The target was the Jg15713 protein from Ditrysia.

Target sequence: MESDAVETKQVADLAAISVQSRLLPFWRQVPRAWFVQFEAVVDPLKTSDDQKFRYVLQKLEPSDLQHVTDLLYDTPATDKYATIKRRPIKGGV

Starting antibody Fv, with each chain numbered sequentially: VH: EVQLQESGAELMKPGASVKISCKATGYTYKGDIAEWIKQRPGHSLEWIGEIFPYLGVAYYNEKVKGKVTFTADASSNTAYMQLSSLTSEDSAVYYCAREIGDSVYWGQGTTLTVSS VL: DIELTQSPATLSVTPGDSVSLSCRASQSVYSRLHWYQQKSHESPRLLIKYATTLESGIPSRFSGSGSGTDFTLSINSVETEDFGVYFCQQFDRYPFTFGGGTKLDIK

The two are predicted to dock like this:
């Protein structure tokens, strides 16, 4: 039991690291192009809505997070990724 | 300022191929998007597809499958559209457009005439 | 494919009139819709982006409203330079599509 649980966690951790290494920081100058490359990485892997939402948040700069702060405080129960993708996220200053 | 220059008008025979260019100046953004749009006289605008020059990825309207090929030269900031096996249905003005940020800039259009 | 239906097809007005142009999508495109103006023998020009945001350099007499499936372009006090054809375009899903256009003519 403990050995199987540890092995399962290690496999999941390696998979997550592999995906994160293939993802680029958010492109505030061309958001739509960024989502194209993001989906080319995550969609073949059947990545869940929740996990895609978390990946997007991890790639945003603090200045870009201002456009999605409501999603941080009151996260929708469903369609999290579709919601954040459709937000107009533009470079600030 | 952003400026888009397309190649000049073309008069072609059925069955030929043509390559239309779209050179952009006045900006240096990685990941800008080149769009291609067709407009026949008296008709609305038809989206042909787009290329992401930095990524080297292209998406095509299914209606142009096998007809159109997009390429790009990032060093010259030029996008290209090749149309093959031309027919009279291909006679139109072809626009390139560049999506930069949340704005879209348009070239002057390339008139293609295909006649027997 | 998402069909965009524009109405009316033609609208004849006198300079100074205020007008509204309709664009209806067959499925929700959220706010991922642009409005363009095309004058005779010219390339399209971006007027309104993301349904409601005025493009830089476009006169404030233009405005956009709506979301989902129903969108409106409004022109307050039409000027002679505003005559031409207006197109809506959705960019929510491939293939991107344009409406059939509304021609704004002088009466």

All structures and binding effects here were model predictions, and experiments might show otherwise.

Trial 1 made heavy L55I in CDR-H2, where leucine lay against target W27, V36 and Q37. The substitution was predicted to leave association with the target essentially unaltered, and the starting design remained the incumbent. Isoleucine lost W27 but kept V36 and Q37, suggesting that either aliphatic shape suited this helix face.

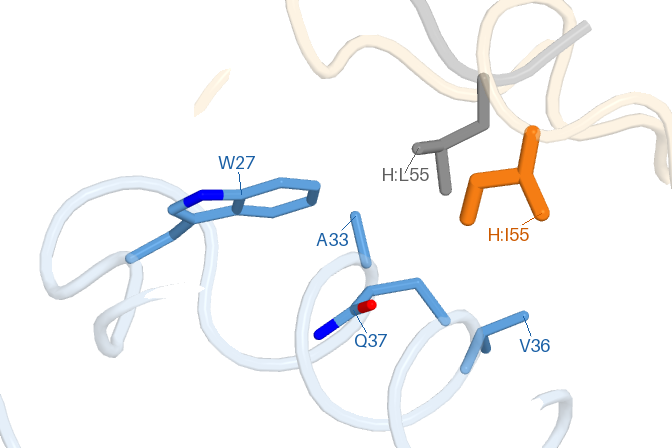
Heavy L55I is shown with the old side chain gray, the new one orange, and target W27, A33, V36 and Q37 blue. In every panel, a dashed line is a polar contact in that particular model; the text goes by what most predictions agree on, which may be fewer bonds.

Trial 2 combined heavy D32S/light Y30T. The CDR-H1 aspartate grazed target V30, and the CDR-L1 tyrosine rested on target R86. The predicted effect on affinity was strongly detrimental. The variant could not be placed reliably on the target. Losing an aromatic face beside arginine was a plausible cause, although the substitutions were not separated.

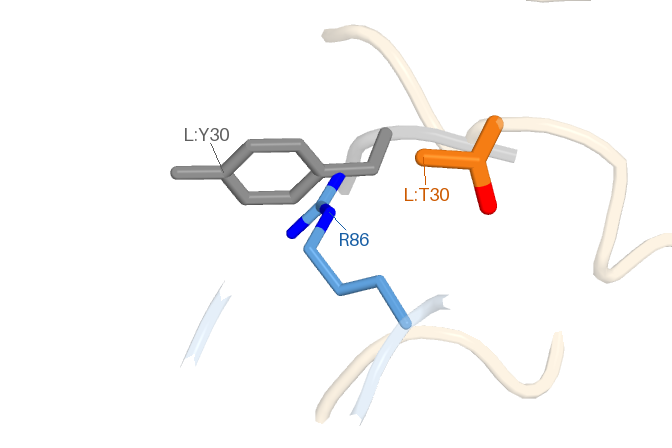
Light Y30T is shown beside target R86.

Trial 3 made heavy V57M at a CDR-H2 position with no consistent target contact. Taken alone, this substitution was predicted to tighten binding, and the variant became the incumbent. Methionine reached target V36 and A40, probably because its longer, flexible side chain could cover hydrophobic helix surface beyond the reach of valine.

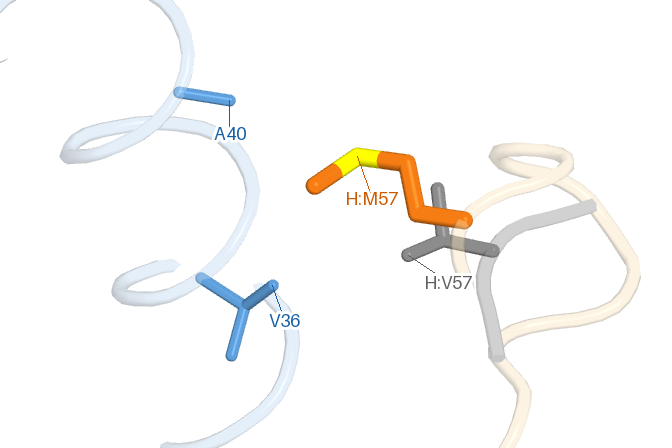
Heavy V57M is shown with target V36 and A40.

Trial 4 made light Y30T/F96L, replacing the tyrosine on target R86 and a CDR-L3 phenylalanine on target R32. In the model, the pair left the binder far worse at binding. No dependable bound arrangement emerged. Both arginines presumably benefited from flat aromatic neighbours, which threonine and leucine could not supply.

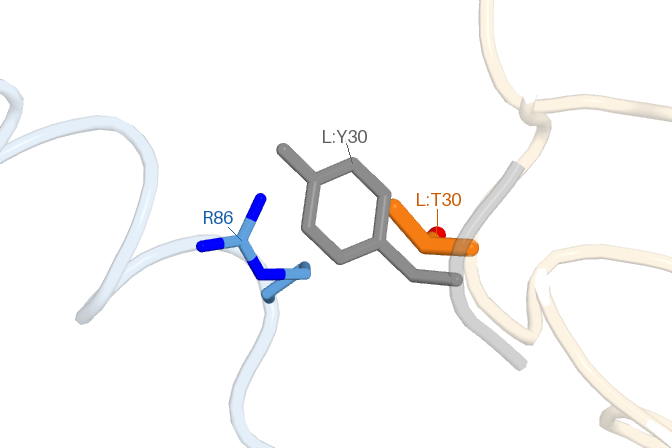
Light Y30T is shown next to target R86.

Trial 5 made heavy Y59H in CDR-H2, where tyrosine touched target V36. Carrying histidine, the design was expected to bind much like the incumbent, and it was not adopted. The smaller ring still met V36, which apparently sufficed.

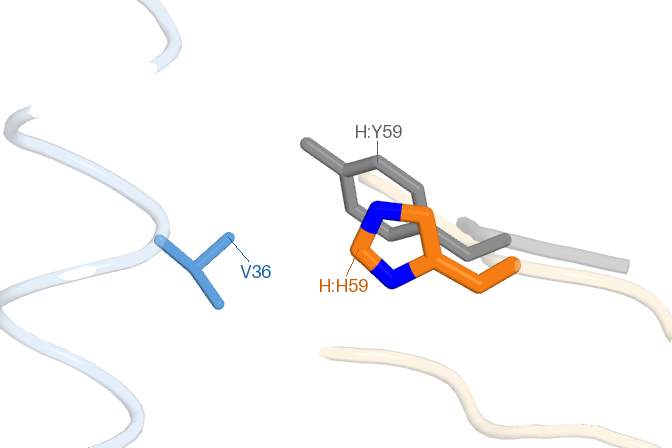
Heavy Y59H is shown with target V36.

Trial 6 made heavy E50W/F52Y/G101N. In CDR-H2, E50 formed a salt bridge with target R32 and F52 covered target A33 and V36, while G101 in CDR-H3 brushed target Q29 and V30. Predicted affinity fell sharply, and no reliable complex was obtained. Exchanging a charge partner of R32 for a bulky indole may have been responsible, as may adding a hydroxyl at a nonpolar contact.

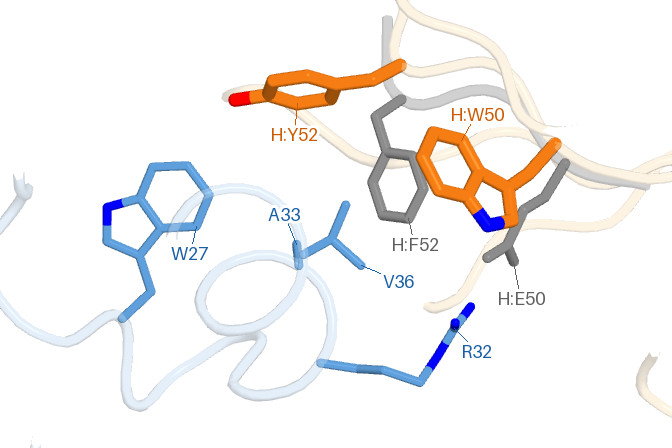
Heavy E50W/F52Y is shown laid onto the earlier design's pose, with target W27, R32, A33 and V36.

Trial 7 made light T53A in CDR-L2, where threonine only skimmed target K90. Relative to the incumbent, modelled association was about the same, so threonine stayed. Alanine made no persistent contact, implying that the original one contributed little.

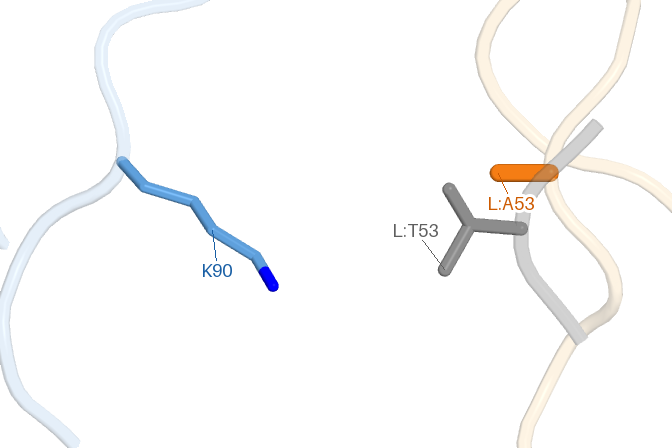
Light T53A is shown with target K90.

Trial 8 made light Y30K, changing only the tyrosine against target R86. The computed effect on affinity was severely detrimental, and the binding position became uncertain. Lysine removed the ring and probably added repulsion, since the positively charged light R32 already sat near R86.

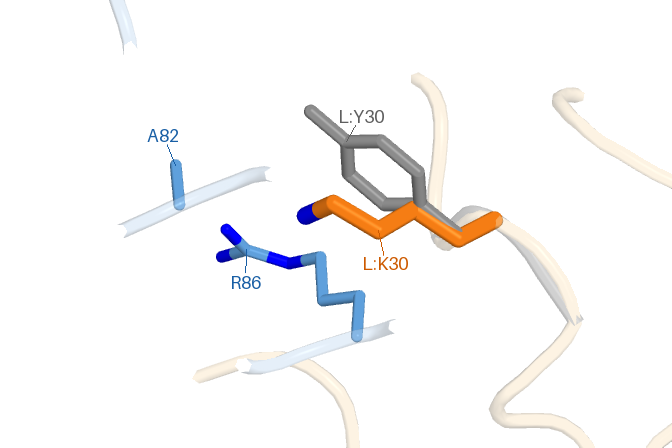
Light Y30K is shown laid onto the earlier design's pose, with target A82 and R86.

Trial 9 made heavy E99W in CDR-H3, where glutamate lay against target R32 and formed a salt bridge with it. This variant was predicted to bind less tightly than the incumbent. Tryptophan found no stable target contact, so a charge pair was apparently lost without compensation.

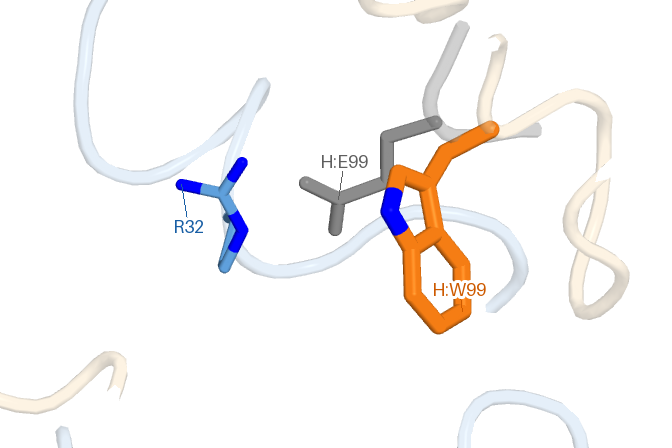
Heavy E99W is shown with target R32.

Trial 10 made heavy Y29H/G101F. The CDR-H1 tyrosine contacted target Q29, and the glycine lightly touched target Q29 and V30. In the model, the pair left the binder better at binding, and both were carried forward. Histidine lay against target W27 and hydrogen-bonded to Q29, while phenylalanine met Q29 through packing and a backbone hydrogen bond. Nearby, heavy K30 gained contact with W27, heavy I100 with V30, and heavy D102 formed a backbone hydrogen bond with Q29. A closer fit along this target loop probably explained the gain, though neither substitution could be credited alone.

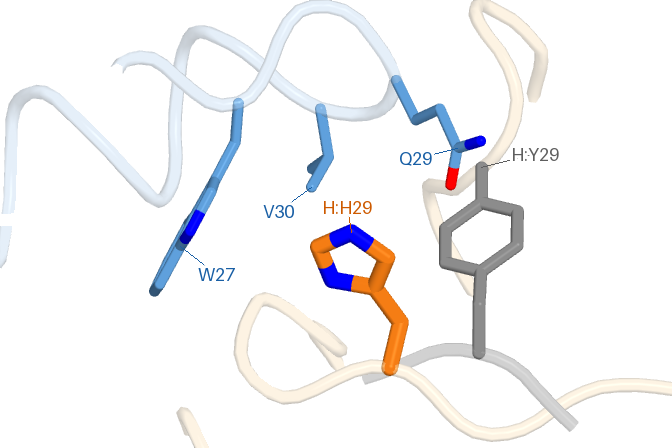
Heavy Y29H is shown with target W27, Q29 and V30.

Trial 11 combined heavy L55I/heavy D102N/light Y50D. At this point the leucine touched target Q37, the CDR-H3 aspartate paired its backbone with that of target Q29, and the CDR-L2 tyrosine rested on target P88. Carrying all three, the design was predicted to be a stronger binder and became the incumbent. Heavy N102 kept the Q29 bond and added a hydrogen bond to the backbone of target R28. Heavy I55 touched target W27 and Q37, and light D50 retained P88. Meanwhile, heavy H29 lost its bond to Q29, and heavy M57 left target V36 and A40. The asparagine amide, which unlike aspartate can donate hydrogen bonds, may have helped, as may an acid near the basic end of the target. Heavy L55I had been neutral earlier, but the contributions here were unresolved.

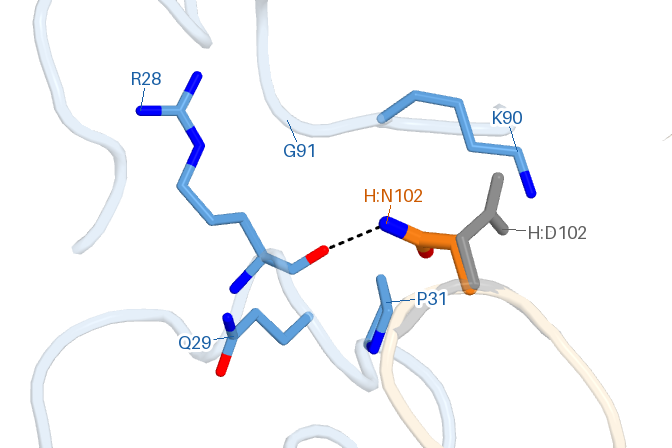
Heavy D102N is shown with target R28, Q29, P31, K90 and G91.

Trial 12 combined heavy E35D/heavy F52W/light Y30F. The CDR-H1 glutamate formed a salt bridge with target R32, the phenylalanine covered target A33 and V36, and the tyrosine met target R86. Computed affinity fell steeply, leaving no trustworthy pose. Each substitution preserved its chemical class, so crowding by the indole, a misplaced shorter acid or the missing tyrosine hydroxyl were possible explanations.

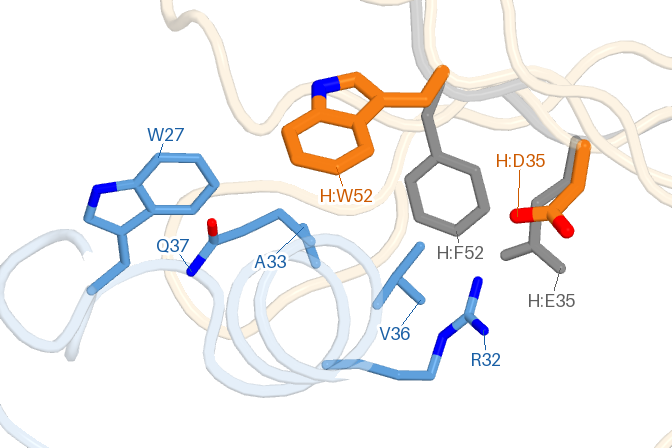
Heavy E35D/F52W is shown with target W27, R32, A33, V36 and Q37.

Trial 13 combined two reversions and a CDR-L1 substitution as heavy H29Y/heavy N102D/light R32N. The histidine touched target W27, the asparagine bonded to target R28 and Q29, and the arginine lay against target R86 despite their like charges. Relative to the incumbent, the set greatly weakened predicted association. Heavy Y29 shifted to target Q29 and V30, heavy D102 exchanged the R28 bond for a salt bridge with target K90, and light N32 scarcely reached R86. Heavy K30 also lost W27. The salt bridge, the removal of a like charge and some new packing elsewhere apparently failed to offset these losses.

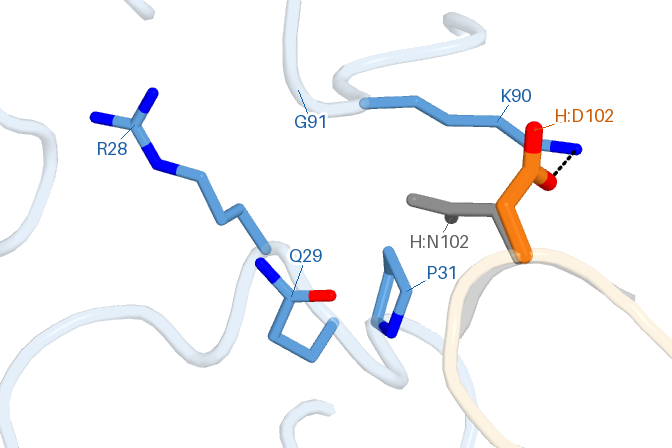
Heavy N102D is shown with target R28, Q29, P31, K90 and G91.

Trial 14 made heavy F52L, changing only the ring over target A33 and V36. The expected effect on affinity was detrimental. Leucine touched the same residues, and although heavy K30 lost target W27, other packing appeared, so the contacts gave no clear explanation. The broader ring may simply have fitted the helix better.

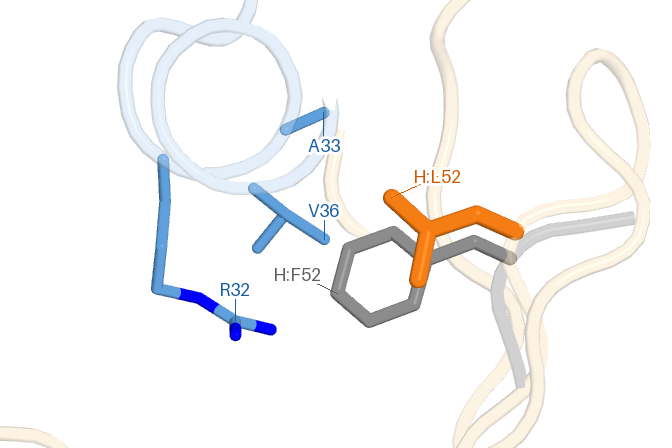
Heavy F52L is shown with target R32, A33 and V36.

Trial 15 combined heavy K30W/heavy F52M/light F96Y. The CDR-H1 lysine touched target W27, the heavy phenylalanine target A33 and V36, and the light phenylalanine target R32. The variant was predicted to bind far less tightly than the incumbent. Every replacement kept its partners, and light Y96 added a hydrogen bond to R32, so the contacts did not account for the decline.

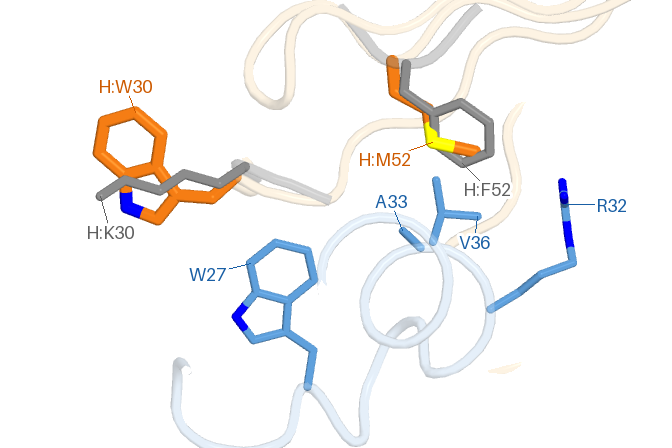
Heavy K30W/F52M is shown with target W27, R32, A33 and V36.

Trial 16 made heavy E35S, replacing one of the glutamates paired with target R32. In the model, it left the binder no better or worse at binding, and the incumbent stood. Serine made no lasting target contact, so heavy E50 and E99 probably supplied enough countercharge.

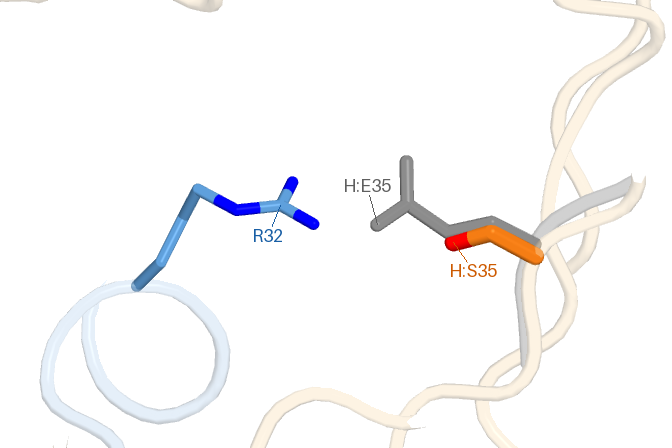
Heavy E35S is shown with target R32.

The best design was that of trial 11, carrying heavy Y29H/L55I/V57M/G101F/D102N and light Y50D. It was predicted to bind far better than the starting design, with moderate confidence in its modelled interface.

Final sequence: VH: EVQLQESGAELMKPGASVKISCKATGYTHKGDIAEWIKQRPGHSLEWIGEIFPYIGMAYYNEKVKGKVTFTADASSNTAYMQLSSLTSEDSAVYYCAREIFNSVYWGQGTTLTVSS VL: DIELTQSPATLSVTPGDSVSLSCRASQSVYSRLHWYQQKSHESPRLLIKDATTLESGIPSRFSGSGSGTDFTLSINSVETEDFGVYFCQQFDRYPFTFGGGTKLDIK

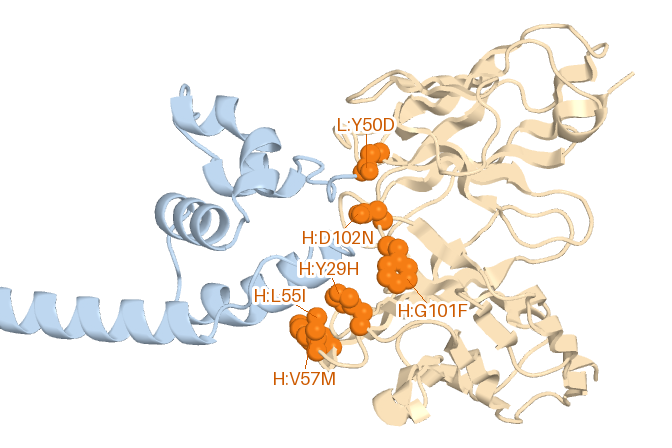
The final complex is shown with the target pale blue, the binder pale orange, and side chains that differ from the start as orange spheres.

Overall, the predictions favored surrounding target R32 with acids, at heavy 99 and probably heavy 50, and with a phenylalanine at light 96. The acid at heavy 35 appeared dispensable. Along the same target helix, they favored phenylalanine at heavy 52 over A33 and V36, leucine or isoleucine at heavy 55, and methionine at heavy 57, although its contacts did not persist. The target loop from W27 to V30 was best served by packing and backbone hydrogen bonds from heavy H29, F101 and N102, each introduced alongside other substitutions. At target R86, the predictions favored tyrosine at light 30, accompanied by a salt bridge from light D92.

The predictions argued against replacing light Y30 or heavy F52, since every variant that did so fared worse, although only light Y30K and heavy F52L were tested alone. They also disfavored tryptophan in place of the acids around target R32, and showed no assured benefit from simply adding a salt bridge or hydrogen bond.